Interviewer: A tryptophan, flanked by phenylalanines, marks this site on an integron-associated effector binding domain protein from Bacilli. Facing it is a 76-residue minibinder.

Target: MNKPDIKVFKIKHPSFLFLGIENEIVGSIENADFVTIWNKFFEVGGFDKIRPYQKNFNPPMVIYHQNNSDNLIYFIGSIIESVEKVPKGYSACVFPECEFLVITTDWLQTEEEALGEHGLGQCGEYEKIVDIPKGYIRYDKGDSQYVLIEKENFNTKEGHRYEFWVPIKKIDDKN

Starting binder: MSDEELREESRREAEEFLERVRSLFEKGILSADGLEEALDGSPGLRRAIQQKIPDPEIRAELLRRLRELIEEERRR

This is the structural model for those sequences.
Amino acid sequence: MNKPDIKVFKIKHPSFLFLGIENEIVGSIENADFVTIWNKFFEVGGFDKIRPYQKNFNPPMVIYHQNNSDNLIYFIGSIIESVEKVPKGYSACVFPECEFLVITTDWLQTEEEALGEHGLGQCGEYEKIVDIPKGYIRYDKGDSQYVLIEKENFNTKEGHRYEFWVPIKKIDDKN
Amino acid sequence: MSDEELREESRREAEEFLERVRSLFEKGILSADGLEEALDGSPGLRRAIQQKIPDPEIRAELLRRLRELIEEERRR
């Protein structure tokens, strides 16, 4: 099987409102019990509690964020239009207008490939060493020192792939 | 642990997940759309299942059975 090339490109995304459930990951991410996290998400209503606030379908997203020495937050949710009352146990936040480096691959033929070392695995390894473009720094959201968005494009006409969105901000050059 | 023991653990984990979904459907807490949205649009759930159930054949069967549950729930 041919290993697909990593693709990196820059996009600009408008500000968005995000509704979901924040989950604190204690310890290392590779030892986290993600199935328990997802089971708890479903038990409180999951995406069914989010859908009423969406006029158009917005695919689920996971936003990772972390302040310095704080534990990593695993934020399961979706982009929404507006919310009058945040459902019990849910959090809402505004993500500012932002530029992103999108790390992905060519379209893969199967979900298993996309979840494997040639898809998700390769993107994850590259994210650890990604070169931020000259004149930019990795942008945080408010007090967070680390932000990463995971998006999944599965079951499309072109196939399957993961996208890692790395927020970046242009440095003011006064010299 | 033997290959057979690892496969049996994977089968147990898969069956437990299915029973939880059935229960949530029956209680009206989770909808077919809610589960499908998580399976098809969320990188986290597929990754979580892969972590918990490393055996690819058992994992594929779980995913197939979950899609069957979705279709059954939509007909109710």
């Amino acid at each position: 099987m041919n290993k697909p090339d990593i693709k990196v490109f820059k996009i600009k995304h408008p500000s968005f409102l995000f509704l979901g459930i924040e989950n604190e990951i204690v310890g290392s991410i590779e030892n986290a019990d993600f199935v328990t996290i997802w089971n708890k998400f479903f038990e409180v209503g999951g995406f069914d509690k989010i859908r009423p606030y969406q006029k158009n379908f917005n695919p689920p997203m996971v936003i990772y964020h972390q302040n310095n020495s704080d534990n990593l937050i695993y934020f399961i949710g979706s982009i929404i239009e507006s919310v009058e009352k945040v459902p019990k146990g849910y959090s809402a936040c505004v993500f500012p207008e932002c530029e992103f480096l999108v790390i992905t691959t060519d379209w893969l033929q199967t979900e298993e490939e996309a979840l494997g070392e040639h898809g998700l695995g390769q993107c994850g390894e590259y994210e650890k060493i990604v070169d931020i473009p000259k004149g930019y720094i990795r942008y945080d959201k408010g007090d967070s020192q680390y932000v990463l968005i995971e998006k999944e494009n599965f079951n499309t006409k072109e196939g399957h792939r993961y996208e890692f969105w790395v927020p970046i901000k242009k440095i003011d050059d006064k010299n | 642990m033997s290959d057979e023991e690892l496969r049996e653990e994977s089968r147990r984990e898969a069956e437990e997940f299915l029973e939880r979904v059935r229960s949530l459907f029956e209680k009206g807490i989770l909808s077919a759309d809610g589960l499908e949205e998580a399976l098809d649009g969320s990188p986290g759930l597929r990754r979580a299942i892969q972590q918990k159930i490393p055996d690819p054949e058992i994992r594929a069967e779980l995913l197939r059975r979950l899609r069957e549950l979705i279709e059954e729930e939509r007909r109710r």

Designer: That is the target's Trp38. Every structure here, and every gain, loss or tie, is a computed estimate rather than a measurement. Each round compares one swap in the binder with the incumbent, the best design so far.

Interviewer: Does Pro43Trp make it a better binder?

Designer: No, a far worse one, by prediction. Pro43, at the start of helix 3, rests against the target's Glu150, Lys151, Glu152 and Tyr162. With tryptophan, no reliable pose emerges, suggesting too little room.

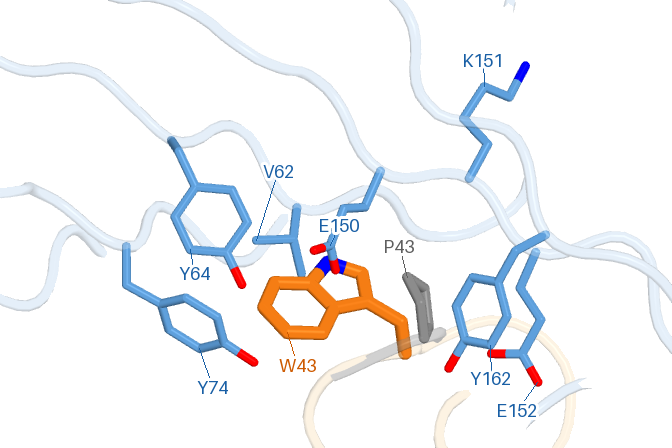
Pro43Trp overlaid on the earlier pose, old side chain gray and new orange, with target residues including Glu152 and Tyr162 in blue. Dashes in these pictures mark polar contacts in a single prediction; the text counts only contacts that most of the models share.

Interviewer: Is Gly44Trp worse at binding than the incumbent?

Designer: Yes, it is predicted to be much worse. Gly44, in helix 3, only grazes the target's Trp38, Val62 and Tyr74. The variant cannot be placed with confidence, perhaps because an indole overfills that gap.

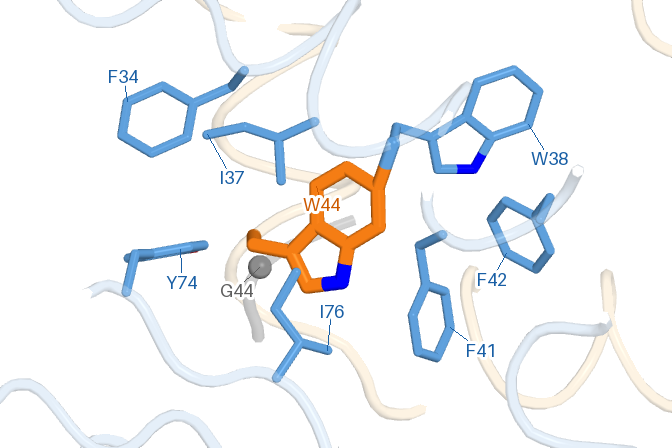
Gly44Trp with target residues including Phe34, Trp38 and Tyr74.

Interviewer: What would you expect from Gly44Tyr?

Designer: Expect much weaker binding, likely. The pose is again uncertain, so this ring too is probably oversized for the space.

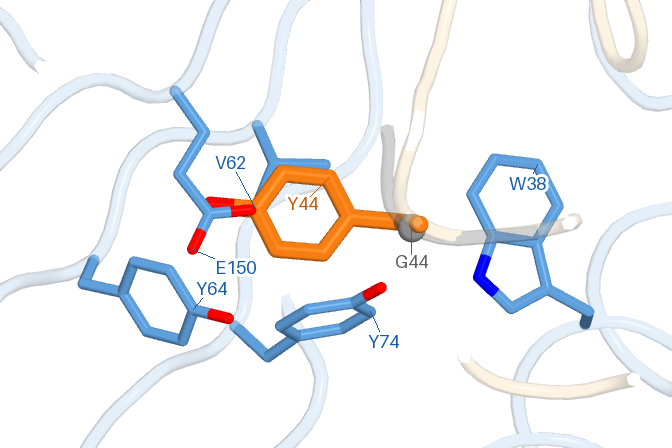
Gly44Tyr overlaid on the earlier pose, near target Trp38, Val62 and Tyr74.

Interviewer: What is the net effect of Ser42Leu?

Designer: A large predicted loss. This loop serine lies against the target's Trp38 and Pro60. Leucine keeps both and adds Phe47, but binder Arg67 loses its salt bridge to target Glu111. The extra bulk may shift the binder.

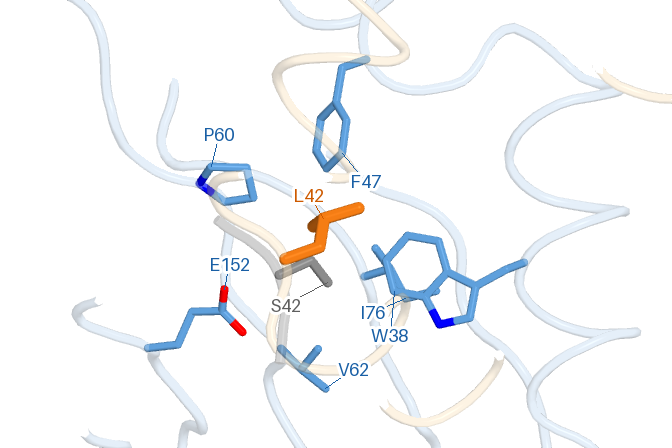
Ser42Leu beside target Trp38, Phe47 and Pro60.

Interviewer: Does Leu45Tyr give better affinity?

Designer: No, far poorer computed affinity. Leu45, in helix 3, nestles against the target's Trp38 and Phe42, whereas tyrosine yields no dependable pose. Burying a hydroxyl against those rings may be costly.

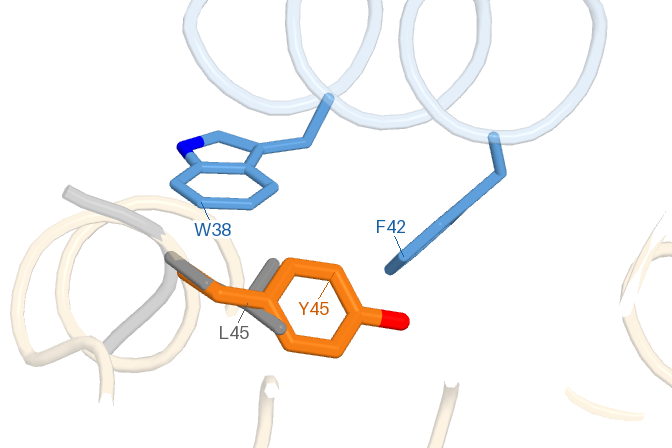
Leu45Tyr with target Trp38 and Phe42.

Interviewer: What does Asp40Thr do to the strength of the complex?

Designer: Weakens it, in the prediction. Asp40, in helix 2, sits near the like-charged target Glu111 but hydrogen-bonds to target Asn155. Threonine merely brushes target Glu152 and Phe154, and binder Gln51 loses its bond to the backbone of target Ala32. Those losses may outweigh the relief from repulsion.

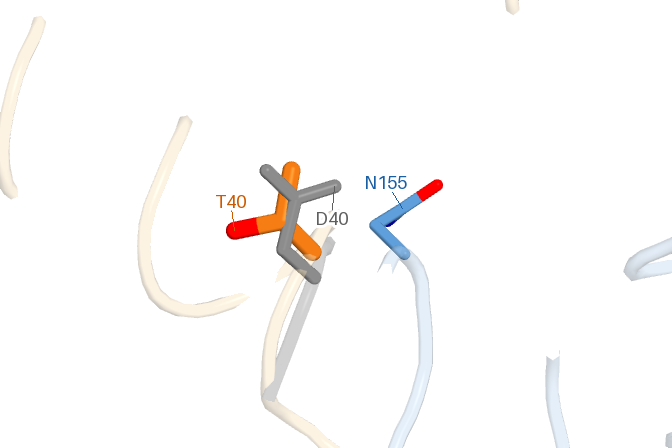
Asp40Thr with target Asn155.

Interviewer: Does Gly41Ala make a better binder?

Designer: No, a much worse one is predicted. Gly41 ends helix 2, lightly touching the target's Pro60 and Glu152, and one added methyl leaves the pose unresolved. The turn may need glycine's small size or backbone freedom.

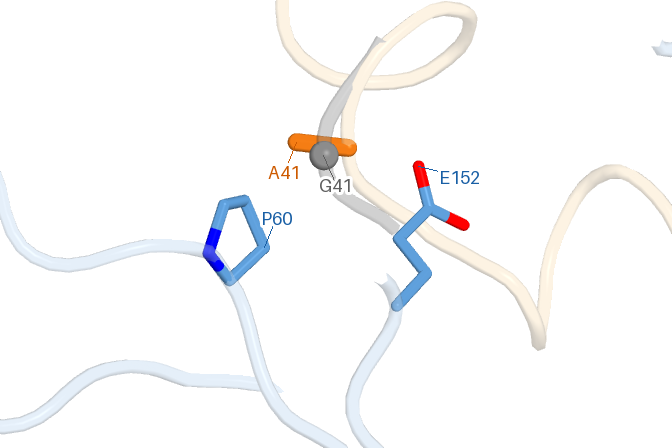
Gly41Ala near target Pro60 and Glu152.

Interviewer: Is Arg59Phe worse than the incumbent?

Designer: Yes, worse as modelled. Arg59, in helix 4, forms a salt bridge with target Glu112, while phenylalanine finds no lasting partner. Binder Phe17 gains target Asn39, but binder Arg47 and Gln51 lose hydrogen bonds. A positive charge probably suits this acidic edge better.

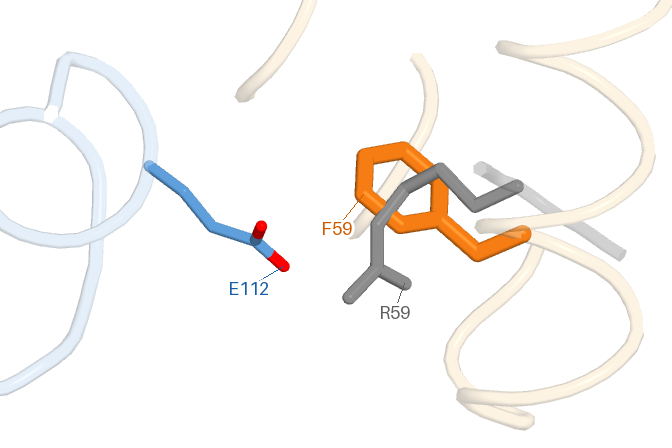
Arg59Phe with target Glu112.

Interviewer: What should we expect from Leu30Trp?

Designer: Expect far weaker binding, probably. Leu30, in the loop after helix 1, leans on target Phe42. Tryptophan leaves no trustworthy pose, possibly through crowding.

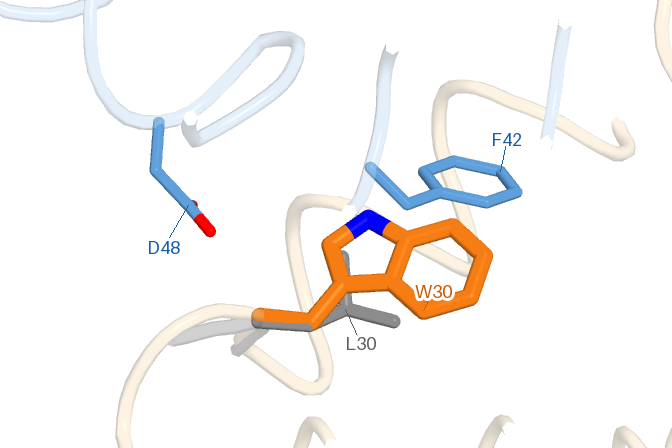
Leu30Trp overlaid on the earlier pose, with target Phe42 and Asp48.

Interviewer: What is the net effect of Leu45Phe?

Designer: A predicted gain in binding, making it the new incumbent. Phenylalanine keeps the target's Trp38 and Phe42, plausibly fitting their rings better. Contacts shift elsewhere: binder Gln50 gains a hydrogen bond to target Glu112, while binder Arg67 loses its salt bridge. The contrast with tyrosine points to the hydroxyl as that swap's problem.

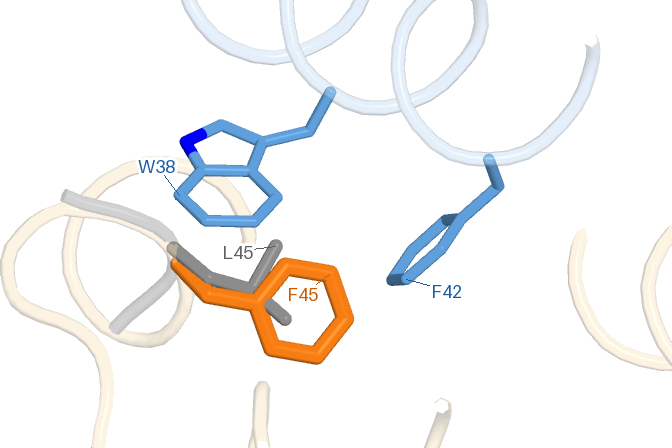
Leu45Phe with target Trp38 and Phe42.

Interviewer: Does Arg47Leu improve on that affinity?

Designer: No, predicted affinity is far poorer. In this incumbent, Arg47 of helix 3 lies against target Phe34. Leucine meets target Leu120 instead, and binder Gln50 loses its new hydrogen bond. Leucine may lack the reach or flat surface this spot favors.

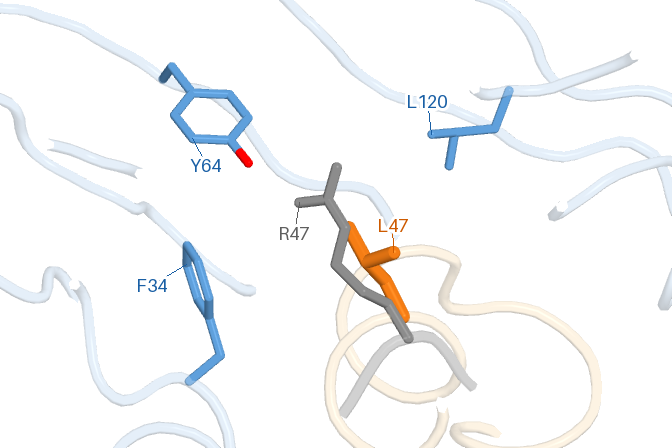
Arg47Leu among target Phe34, Tyr64 and Leu120.

Interviewer: What does Gly44Ala do to the complex?

Designer: Strengthens it, by computation, and the swap is kept. Glycine only skims the target's Trp38 and Tyr74, whereas alanine settles against Val62. A methyl seems to fill a hollow too small for rings. Among other shifts, binder Phe17 picks up target Val35 and Asn39.

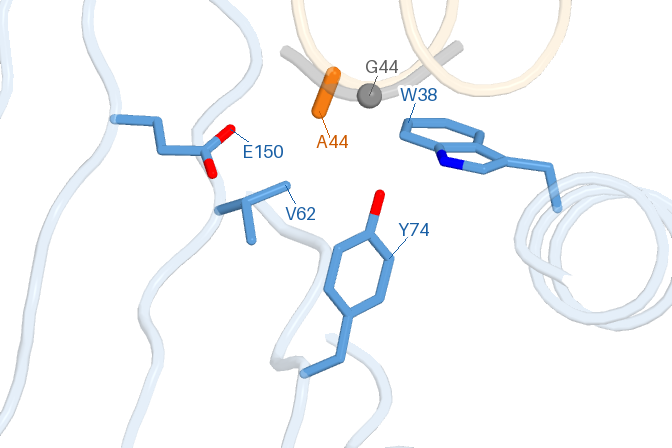
Gly44Ala with target Trp38, Val62 and Tyr74.

Interviewer: Does Pro43Gly make a better binder?

Designer: Yes, the prediction says so, and it joins the incumbent. Proline's packing against the target's Glu152 and Tyr162 gives way to a backbone hydrogen bond with Glu152. Glycine has the amide hydrogen that proline lacks, which may explain the gain. Binder Arg46 also reaches target Leu115.

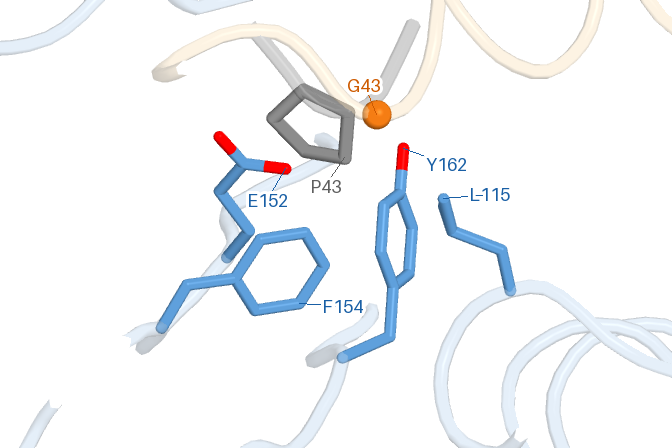
Pro43Gly near target Leu115, Glu152 and Tyr162.

Interviewer: Is Asp40Glu worse at binding?

Designer: No, they are predicted to be comparable, so aspartate stays. It now just grazes the target's Glu111 and Phe154, and glutamate brings its charge close to Glu111 without gaining a favorable partner.

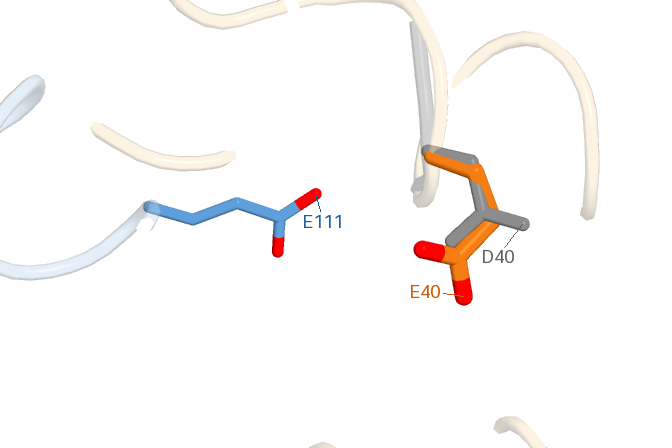
Asp40Glu with target Glu111.

Interviewer: What would you expect of Glu37Leu?

Designer: Expect roughly unchanged binding, and the incumbent stands. At this helix 2 position, leucine gives up a salt bridge to the target's Arg51 but still covers its Phe47, Phe57 and Pro60. Nonpolar packing may make up the difference.

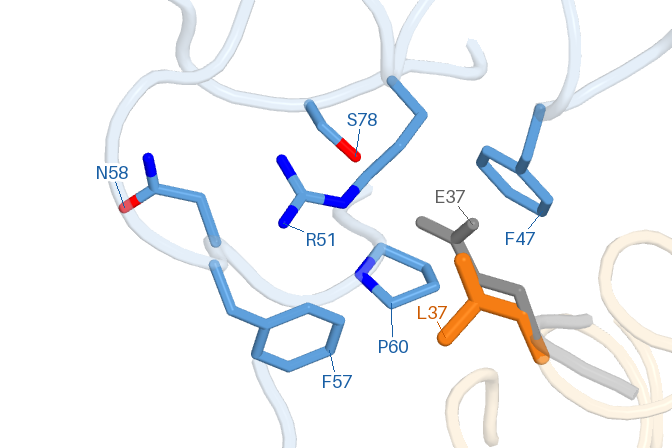
Glu37Leu with target Phe47, Arg51, Phe57 and Pro60.

Interviewer: What is the net effect of Lys52Asp?

Designer: A large loss in modelled binding. Both side chains touch target Val35 from helix 3, but lysine pairs with target Asp33, while aspartate confronts it with a like charge. Repulsion replacing attraction is the likely cause.

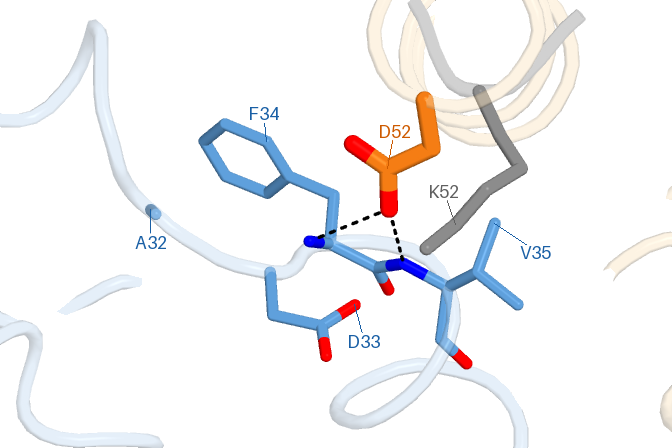
Lys52Asp beside target Asp33 and Val35.

Interviewer: Does Leu18Ala give better affinity?

Designer: No, about equal predicted affinity, and it is not kept. Neither side chain at this helix 1 position consistently touches the target, though binder Ser42 loses contact with target Trp38.

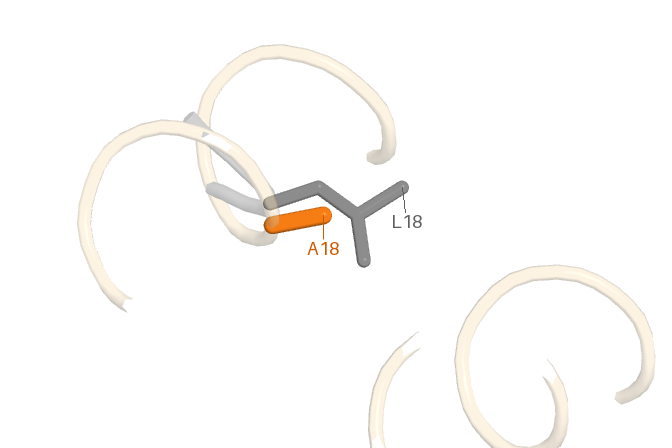
Leu18Ala, with no target residue near enough to draw.

Interviewer: What does Arg47Trp do to the complex's strength?

Designer: Nothing notable in the prediction, so arginine remains. In this incumbent it hydrogen-bonds to the target's Tyr64, pairs with Glu150 and touches Leu120. Tryptophan drops the polar links and lies against target Phe34 and Leu120. Its broad ring may compensate where leucine cannot.

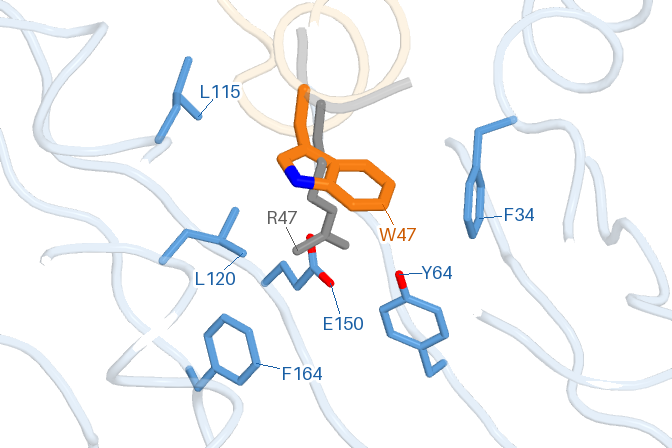
Arg47Trp among target Phe34, Tyr64, Leu120 and Glu150.

Interviewer: Which design comes out best?

Designer: The one carrying Leu45Phe, Gly44Ala and Pro43Gly. It is predicted to bind far better than the start, with a confidently modelled interface.

Final binder: MSDEELREESRREAEEFLERVRSLFEKGILSADGLEEALDGSGAFRRAIQQKIPDPEIRAELLRRLRELIEEERRR

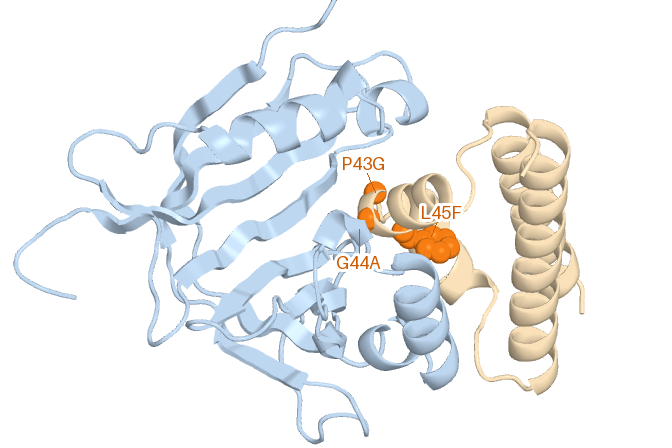
The final complex, target pale blue and binder pale orange, with the changes Pro43Gly, Gly44Ala and Leu45Phe as orange spheres.

Interviewer: So what does this target want from a binder?

Designer: The predictions favor a compact turn into helix 3: small Gly41 and Ser42, Gly43 offering its backbone to target Glu152, Ala44 against target Val62, and a nonpolar ring, Phe45, against target Trp38 and Phe42.

Around that core, they favor binder Leu30 on target Phe42, a positive residue at 52 opposite target Asp33, and arginine over phenylalanine at 59. Binder position 47 accepts arginine or tryptophan, 37 glutamate or leucine, and 40 either acid.

They argue against large rings at binder positions 30, 43 and 44, added bulk at 41 and 42, threonine at 40, tyrosine at 45, leucine at 47 and a negative charge at 52.